Antibody edits against the Amaranthus caudatus trypsin/subtilisin inhibitor

The target is the trypsin/subtilisin inhibitor from Amaranthus caudatus: ARECPGKQEWPELVGEYGYKAAAIIERENPNVRSIVKHERSGFTKDFRCDRVWVVVDSTGVVVRTPRVT

The starting antibody Fv, numbered sequentially along each chain: VH: QVQLQQSGPRLVRPSQTLSLTCAISGDSVSSKISVWSWIRQSPSRGLEWLGRTYFQDKWINDYAVSVKSRITVNPDTSRNQFTLQLNSVTPEDTALYYCARSQLKLEYMQVGPFDYWGQGTLVTVSS VL: QSALTQPASVSGSPGQSITISCTGTSSDVGKLELVNWYQQHPDKAPKVLLYEVSKRPSGVSSRFSGSKSGNTASLTISGLQAEDQADYHCSSPRRYDGVVFGGGTKLTVL

Predicted structure:
């Protein structure tokens, strides 16, 4: 395998609520699950084609570009 | 059922530190789905959220910009409580202080409404 | 950043419907999609009436309903009763400021 299928990143979603961002991501790339996490929590370091981290601040707002990782 | 019981002094002199405690029963201060806030109310400013503490892999604190330089909110897991410390108070800090809980929807890390409140503590700041 | 804007007071007669507005700025996240409403009787802590604009917690009467349009959320109380006389507060998350409340609305039942 070389590349993951579908859209790979969503820079336009920074500043959106995480719940809205998660829905948009899964609609635009049906091969992924969005996992919403607080920016100061722990993250696994493995790579997966079926996962997008939606990193939010304490108000639930996306603070980093979501990407397939 | 969740109950929040507040304690602390009701009169504080200017320049001193306001300290309040909120004891929790029916829930744990370290619950992954609970967020613990301090809110105050005054006639001139209405309700003001001050700050919160909650546990997500580590303790997270958020503070309102207006008080960020003066506030600390700390959990105490051994006593199942959380505290407010507000430094360098002035008469503008005179208010009715509440502690309150929100629930965190873990699926989206979204904080819900304040569903349980303490009884309130009227703190007067004057010399 | 200012508080959410609510009218200072509203009034109505028993049995009527009234609406309380809560207006944010264009900078409010989600355009008030996560607005909560609280009822506060004198000398009592606020109580949740609605969350996420229109959702009612268990035990809250269906006479309380909520909606939004643009940057304005609305609380509607139908079949107004004497015990509805209270202060009403809206709140919303606000980025970098945690939670912001409205200024509050005093409802008088005449």
């Amino acid at each position: 395998a070389r590349e993951c299928p579908g859209k790979q990143e969503w820079p336009e979603l920074v500043g959106e609520y995480g719940y809205k961002a998660a829905a948009i991501i899964e609609r635009e790339n049906p091969n992924v699950r969005s996992i919403v996490k607080h920016e100061r929590s722990g993250f696994t370091k493995d790579f997966r084609c079926d996962r997008v981290w939606v990193v939010v601040d304490s108000t639930g707002v996306v603070v980093r570009t979501p990407r397939v990782t | 059922q969740v109950q929040l019981q507040q304690s602390g002094p009701r009169l504080v002199r200017p320049s001193q530190t306001l300290s309040l405690t909120c004891a929790i029963s029916g829930d744990s201060v370290s619950s992954k789905i609970s967020v613990w806030s301090w809110i105050r109310q005054s006639p001139s400013r209405g309700l003001e959220w001050l700050g919160r503490t909650y546990f997500q892999d580590k303790w997270i604190n958020d503070y309102a910009v207006s008080v960020k330089s003066r506030i600390t909110v700390n959990p105490d897991t051994s006593r199942n409580q959380f505290t407010l410390q507000l430094n360098s108070v002035t008469p503008e800090d005179t208010a009715l202080y509440y502690c309150a809980r929100s629930q965190l929807k873990l699926e989206y890390m979204q904080v819900g409404p304040f569903d349980y409140w303490g009884q309130g503590t009227l703190v007067t700041v004057s010399s | 950043q200012s508080a959410l804007t609510q009218p200072a007071s509203v009034s109505g007669s028993p049995g009527q419907s009234i609406t309380i507005s809560c207006t944010g700025t264009s900078s409010d996240v989600g355009k008030l999609e996560l607005v909560n409403w609280y009822q506060q009787h004198p000398d009592k802590a606020p109580k949740v009436l609605l969350y996420e604009v229109s959702k009612r917690p268990s035990g809250v009467s269906s006479r309380f309903s909520g909606s939004k349009s643009g940057n304005t959320a609305s609380l509607t109380i139908s079949g107004l009763q004497a015990e509805d006389q209270a202060d009403y507060h809206c709140s919303s998350p606000r980025r970098y400021d945690g939670v912001v409340f409205g200024g509050g609305t005093k409802l008088t039942v005449l």

All structures and effects here are predicted by computation, and none has been measured.

The first step puts glutamine in place of heavy-chain Lys58, a CDR-H2 residue that grazes target Arg40. Computed binding is essentially unchanged, so the starting design remains the template. Glutamine hydrogen-bonds to the Arg40 backbone, but heavy-chain Asn61 and Asp62 lose their bonds to that arginine, and the gains and losses may cancel.

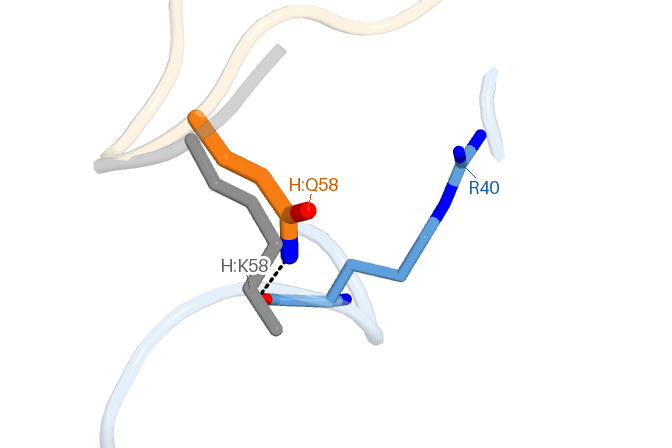
Glutamine (orange) in place of heavy-chain Lys58 (gray), with target Arg40 (blue). These views use one predicted model apiece and draw its polar contacts as dashes; the text goes by what most predictions agree on, which may be fewer bonds.

In CDR-L1, tyrosine goes in place of light-chain Glu33 and isoleucine in place of Leu34. The glutamate hydrogen-bonds to target Tyr19 and pairs with Lys20, while the leucine rests on target Tyr17. The predicted effect is negative, and both edits are dropped. No reliable pose emerges, so crowding by the new side chains is only a guess.

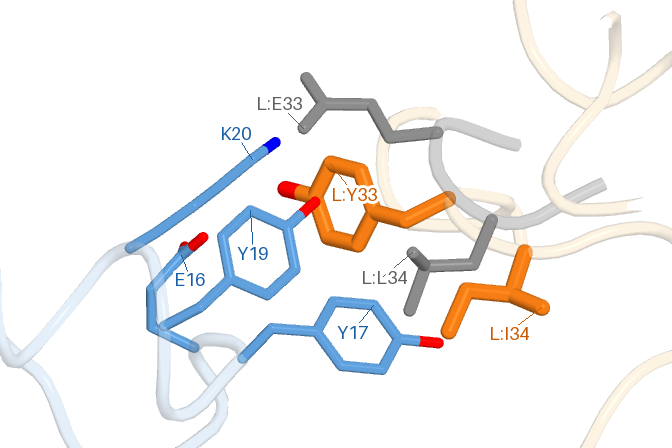
Light-chain Tyr33 and Ile34 edits, with target Glu16, Tyr17, Tyr19 and Lys20.

Next come threonine in place of heavy-chain Ile33, phenylalanine in place of heavy-chain Met109 and valine in place of light-chain Gly98. Ile33 has no stable target contact, Met109 in CDR-H3 lies against target Val36, Lys37 and Val56, and Gly98 skims target Thr59. Computed binding goes up, and this becomes the template. Phe109 meets target His38 and Val56, Val98 brushes target Ser58 and Thr59, and Thr33 stays uninvolved. An aromatic ring plausibly suits this partly hydrophobic patch, though the credit cannot be divided among the three.

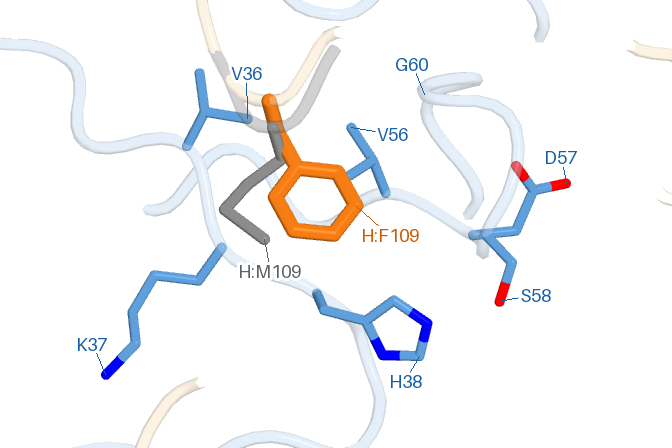
Phenylalanine in place of heavy-chain Met109, with target Val36, His38 and Val56.

Glutamine in place of heavy-chain Lys58 returns, with leucine in place of heavy-chain Tyr108. Here the lysine contacts target Ser41, and the tyrosine target Tyr19 and Ala22. The predicted effect is neutral, and neither is kept. Gln58 again bonds to the target Arg40 backbone as other bonds to Arg40 disappear, and Leu108 only grazes target Val36. A new salt bridge from heavy-chain Glu107 to target Arg33 may offset the losses.

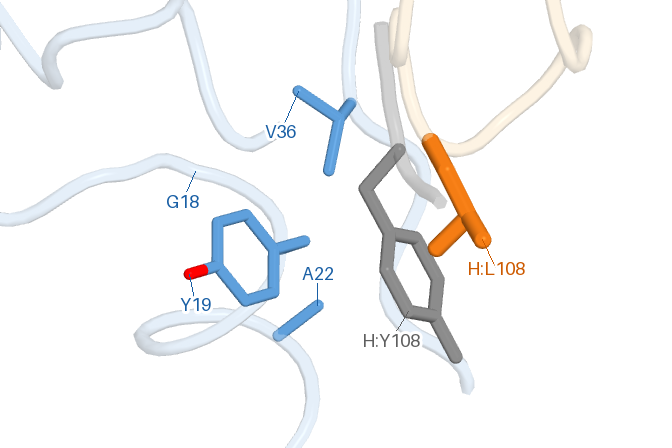
Leucine in place of heavy-chain Tyr108, with target Tyr19, Ala22 and Val36.

The following step tries tyrosine in place of light-chain Leu34, which sits on target Tyr17, and leucine in place of light-chain Arg94, which hardly reaches target Thr59. Computed binding holds level, and the template stands. Tyr34 spans target Tyr17 and Tyr19 while Leu94 remains peripheral, so the extra aromatic contact brings no evident gain.

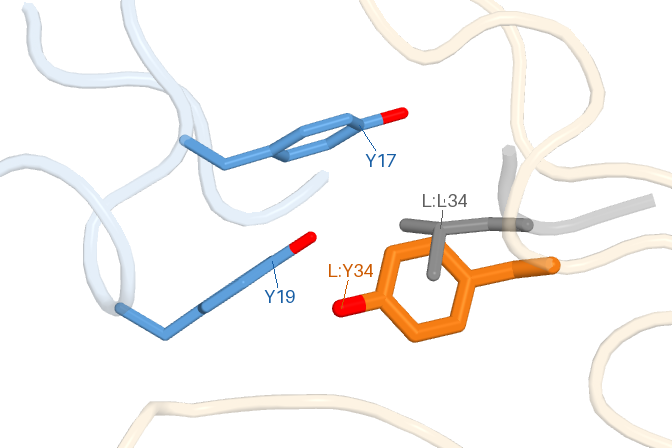
Tyrosine in place of light-chain Leu34, with target Tyr17 and Tyr19.

Tryptophan in place of heavy-chain Tyr108 enlarges the ring lying against target Tyr19 and Ala22. This is expected to make little difference and is not adopted. The indole packs against Tyr19 alone, suggesting that added bulk finds nothing more to grip.

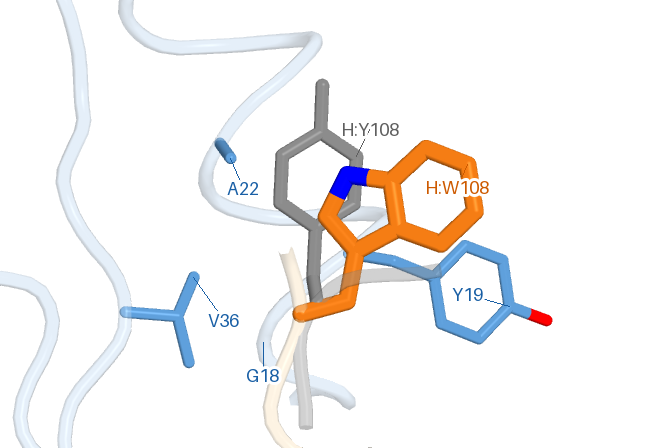
Tryptophan in place of heavy-chain Tyr108, with target Tyr19 and Ala22.

Leucine in place of heavy-chain Tyr108, that same neighbour of target Tyr19 and Ala22, now accompanies isoleucine in place of light-chain Val99, which has no lasting target contact. The pair is expected to help and enters the template. Leu108 lightly touches target Tyr19 and Val36, and Ile99 stays off the interface. Nearby, heavy-chain Glu107 gains a backbone-to-backbone hydrogen bond with target Val36, and heavy-chain Phe109 packs against that valine too. CDR-H3 may be settling against the target strand, but leucine brought no gain with its earlier partner and cannot take sole credit.

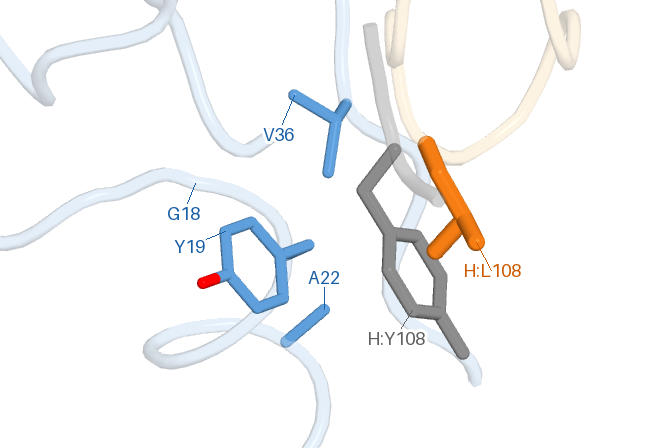
Leucine in place of heavy-chain Tyr108, with target Tyr19 and Val36.

Lysine then goes in place of heavy-chain Glu107, leucine in place of heavy-chain Phe109 and glycine in place of light-chain Val98. Glu107 bonds to target Arg33 and Val36, Phe109 covers target Val36, His38, Val56, Ser58 and Gly60, and Val98 skims target Ser58 and Thr59. Computed binding goes down sharply, and the edits are discarded. With no dependable pose, loss of the broad ring contact is a plausible but unproven cause.

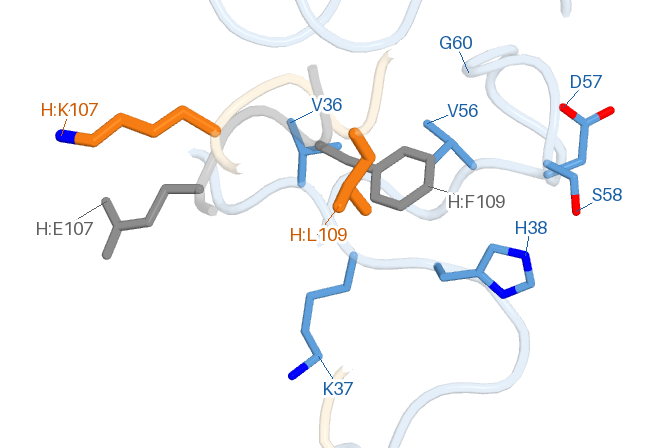
Heavy-chain Leu109 and Lys107 edits, with target Val36, His38 and Val56.

Lysine in place of heavy-chain Glu107 is next tested alone, reversing the charge that pairs with target Arg33. Computed binding scarcely moves, and the template keeps glutamate. The salt bridge goes, but the backbone bond to target Val36 survives. The charge thus seems dispensable, which points to the other two edits, or the combination, for the preceding drop.

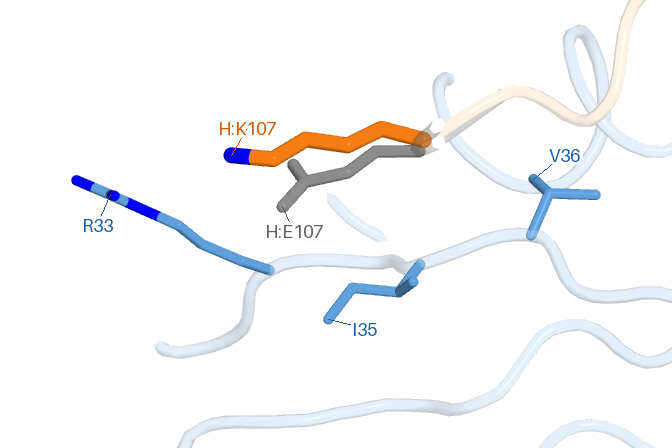
Lysine in place of heavy-chain Glu107, with target Arg33, Ile35 and Val36.

Back in CDR-L1, valine goes in place of light-chain Lys31, which lacks a steady partner, and isoleucine in place of Glu33, which in this template only grazes target Tyr19. The predicted effect is neutral, so neither is carried forward. Val31 lies against target Tyr17 and Ile33 against Tyr19, and this hydrophobic contact may simply replace what the charged residues offered.

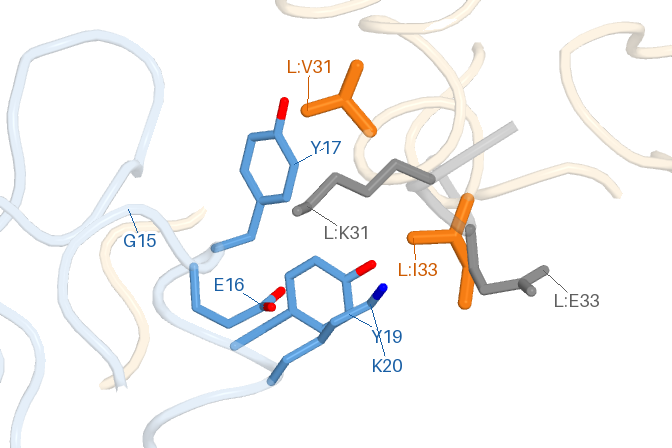
Light-chain Ile33 and Val31 edits, with target Tyr17, Tyr19 and Lys20.

Another step puts tyrosine in place of both heavy-chain Ile60, which touches target His38, and heavy-chain Phe109, on the patch around target Val56. This is expected to hurt badly, and the template is retained. Tyr60 adds contacts with target Arg40 and Ser41, but Tyr109 loses target Ser58 and Gly60, and the backbone bond between heavy-chain Glu107 and target Val36 breaks. A hydroxyl at 109 could be costly to bury and displace the loop, although Tyr60 may share the blame.

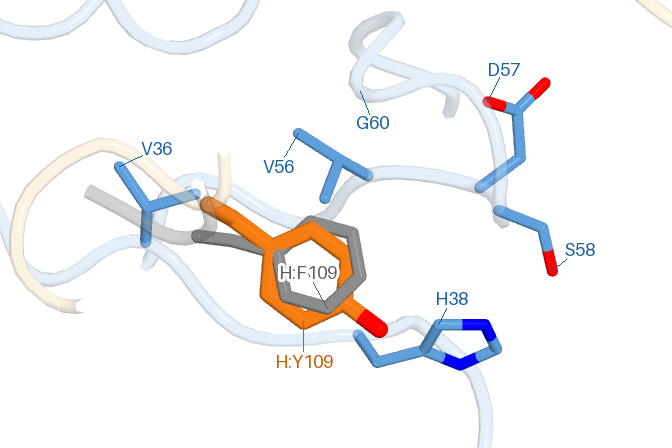
Tyrosine in place of heavy-chain Phe109, with target Val36, His38, Val56 and Ser58.

The heavy chain next takes leucine in place of Arg52 and glutamine in place of both Ile60 and Glu107. Arg52 hydrogen-bonds to the target Ser58 backbone, Ile60 meets target His38, and Glu107 holds target Arg33 and Val36. The predicted effect is strongly negative, and nothing is kept. The complex cannot be placed with confidence, but a leucine side chain cannot supply arginine's hydrogen bond, which may matter.

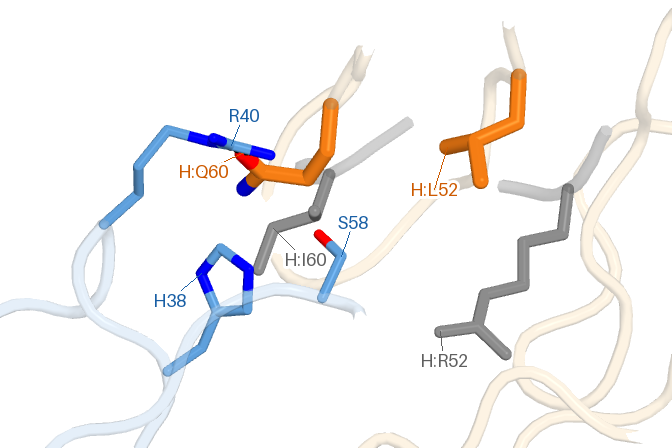
Heavy-chain Gln60 and Leu52 edits, with target His38, Arg40 and Ser58.

Proline in place of heavy-chain Gln103 alters a CDR-H3 position with no persistent target contact. Computed binding goes up, and the proline joins the template. It makes no steady contact either, and the one gain, heavy-chain Ile60 against target Arg40, hardly explains the result. Proline restricts the backbone and may hold the loop in a useful shape.

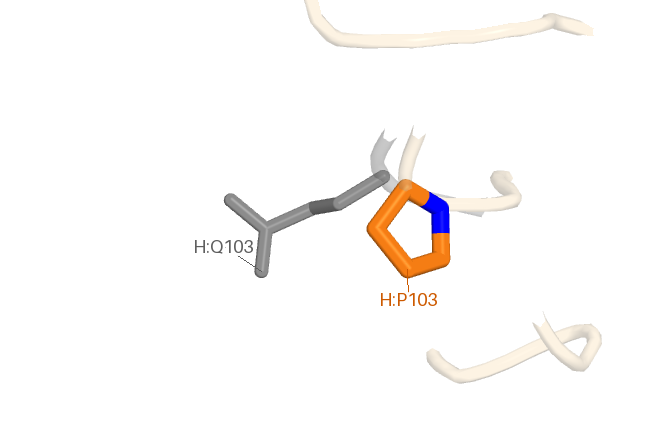
Proline in place of heavy-chain Gln103, with no target residue near enough to show.

Tryptophan now goes in place of both heavy-chain Asn61 and light-chain Gly30, with glutamine in place of heavy-chain Glu107. The Asn61 backbone bonds to target Arg40, Glu107 engages target Arg33 and Val36, and Gly30 has no regular partner. Computed binding falls steeply, leaving the template as it is. There is no trustworthy pose to inspect, but since position 107 tolerates lysine, the bulky tryptophans are the likelier cause.

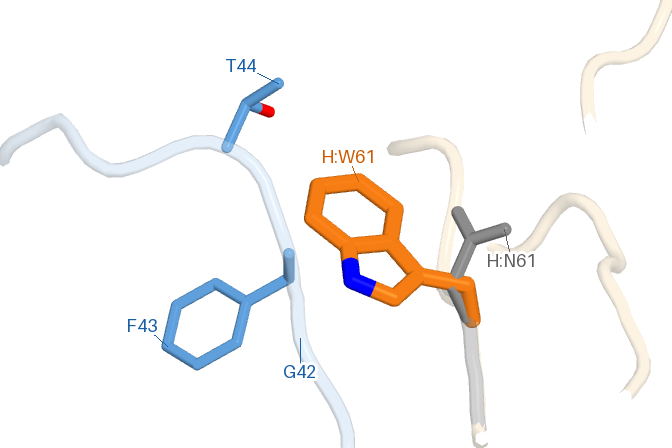
Tryptophan in place of heavy-chain Asn61, the old binder overlaid on the new pose, with target Gly42, Phe43 and Thr44.

The next step combines glutamine in place of heavy-chain Arg52, aspartate in place of light-chain Glu33 and histidine in place of light-chain Arg94. Arg52 bonds to target Ser58, Glu33 engages target Tyr17, Tyr19 and Lys20, and Arg94 brushes target Thr59. The set is expected to hurt greatly and is rejected. All three replacements make only glancing contacts, and heavy-chain Glu107 loses both its target bonds. Gln52 and Asp33 are probably too short for the original hydrogen bonds.

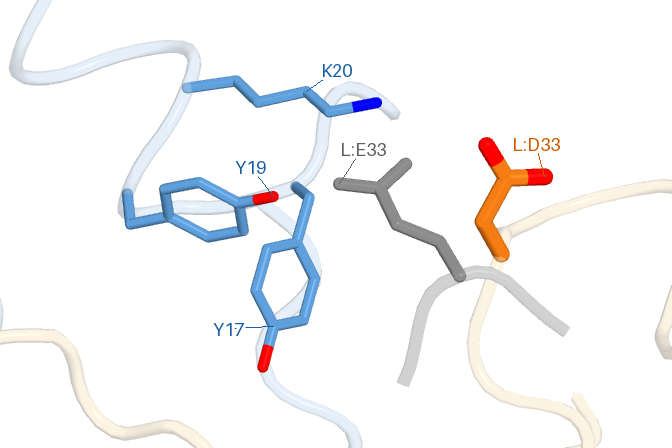
Aspartate in place of light-chain Glu33, with target Tyr17, Tyr19 and Lys20.

Tyrosine goes in place of both heavy-chain Leu108 and Phe109, alongside glutamate in place of light-chain Gly30. Leu108 rests on target Tyr19, Phe109 on target Val36, His38, Val56 and Ser58, and Gly30 on nothing consistently. The predicted effect is large and negative, so the template stays. Tyr108 adds target Ala22 and Val36, and Glu30 grazes target Tyr17, but Tyr109 again loses Ser58, and the backbone bond to Val36 again breaks. The repetition casts suspicion on Tyr109 without isolating it.

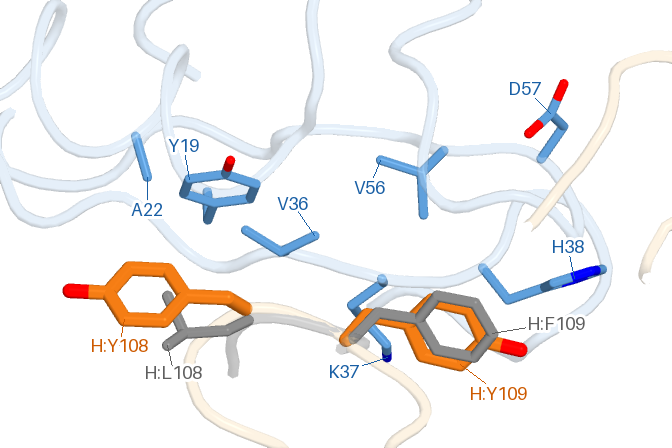
Heavy-chain Tyr108 and Tyr109 edits, with target Tyr19, Val36, His38 and Val56.

Tryptophan in place of heavy-chain Asp57 comes with tyrosine in place of heavy-chain Glu107 and valine in place of light-chain Leu34. The two acids pair with target Lys37 and Arg33 respectively, and the leucine touches target Tyr17 and Tyr19. Computed binding goes down, and the edits are left out. Trp57 lies against target Lys37, Gly42 and Thr44, Tyr107 meets target Ile35 and keeps its backbone bond, and Val34 retains only Tyr17. The new packing apparently cannot repay the losses, which include both salt bridges and that between light-chain Glu33 and target Lys20.

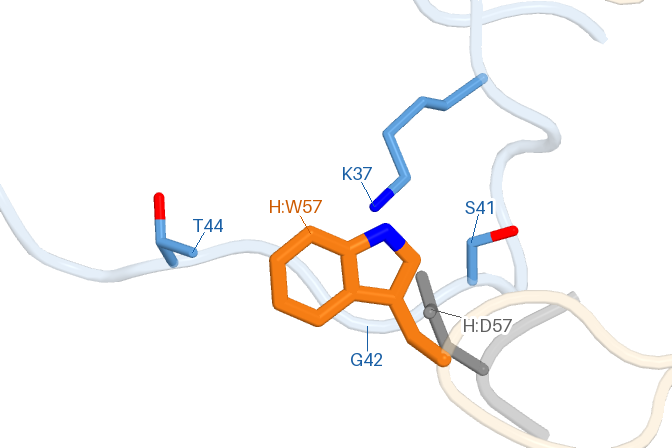
Tryptophan in place of heavy-chain Asp57, with target Lys37, Gly42 and Thr44.

The best design carries heavy-chain Thr33, Pro103, Leu108 and Phe109 with light-chain Val98 and Ile99. Its computed binding is far above that of the start, and its interface is predicted with moderate confidence.

Its sequence is: VH: QVQLQQSGPRLVRPSQTLSLTCAISGDSVSSKTSVWSWIRQSPSRGLEWLGRTYFQDKWINDYAVSVKSRITVNPDTSRNQFTLQLNSVTPEDTALYYCARSPLKLELFQVGPFDYWGQGTLVTVSS VL: QSALTQPASVSGSPGQSITISCTGTSSDVGKLELVNWYQQHPDKAPKVLLYEVSKRPSGVSSRFSGSKSGNTASLTISGLQAEDQADYHCSSPRRYDVIVFGGGTKLTVL

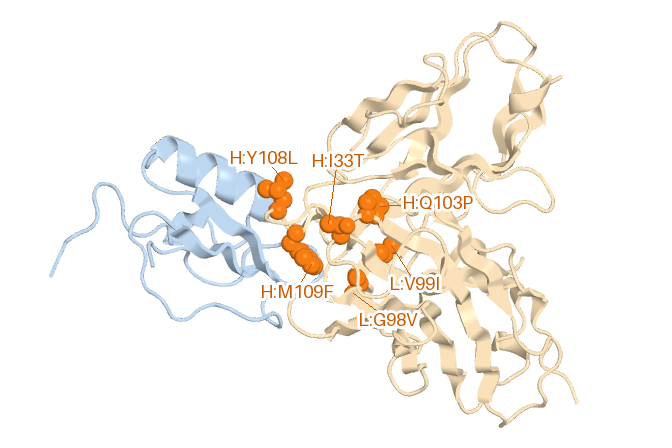
The final complex, with the target pale blue, the binder pale orange and changed side chains as orange spheres.

The predictions favor a CDR-H3 with phenylalanine at heavy-chain 109 against target Val36, His38 and Val56, proline at heavy-chain 103, and a backbone bond from heavy-chain 107 to target Val36. The charge at 107 seems secondary, and leucine suffices at 108. On one flank, they favor heavy-chain Arg52 reaching the target Ser58 backbone, with acids at heavy-chain 57 and 62 facing target Lys37 and Arg40. On the other, light-chain Glu33 and Leu34 cover target Tyr17, Tyr19 and Lys20, with some tolerance for substitution, and light-chain Arg95 pairs with target Asp57. From combined edits only, they argue against tyrosine or leucine at heavy-chain 109, shortening heavy-chain Arg52, tryptophans at heavy-chain 61 and light-chain 30, and trading several salt bridges for bulk.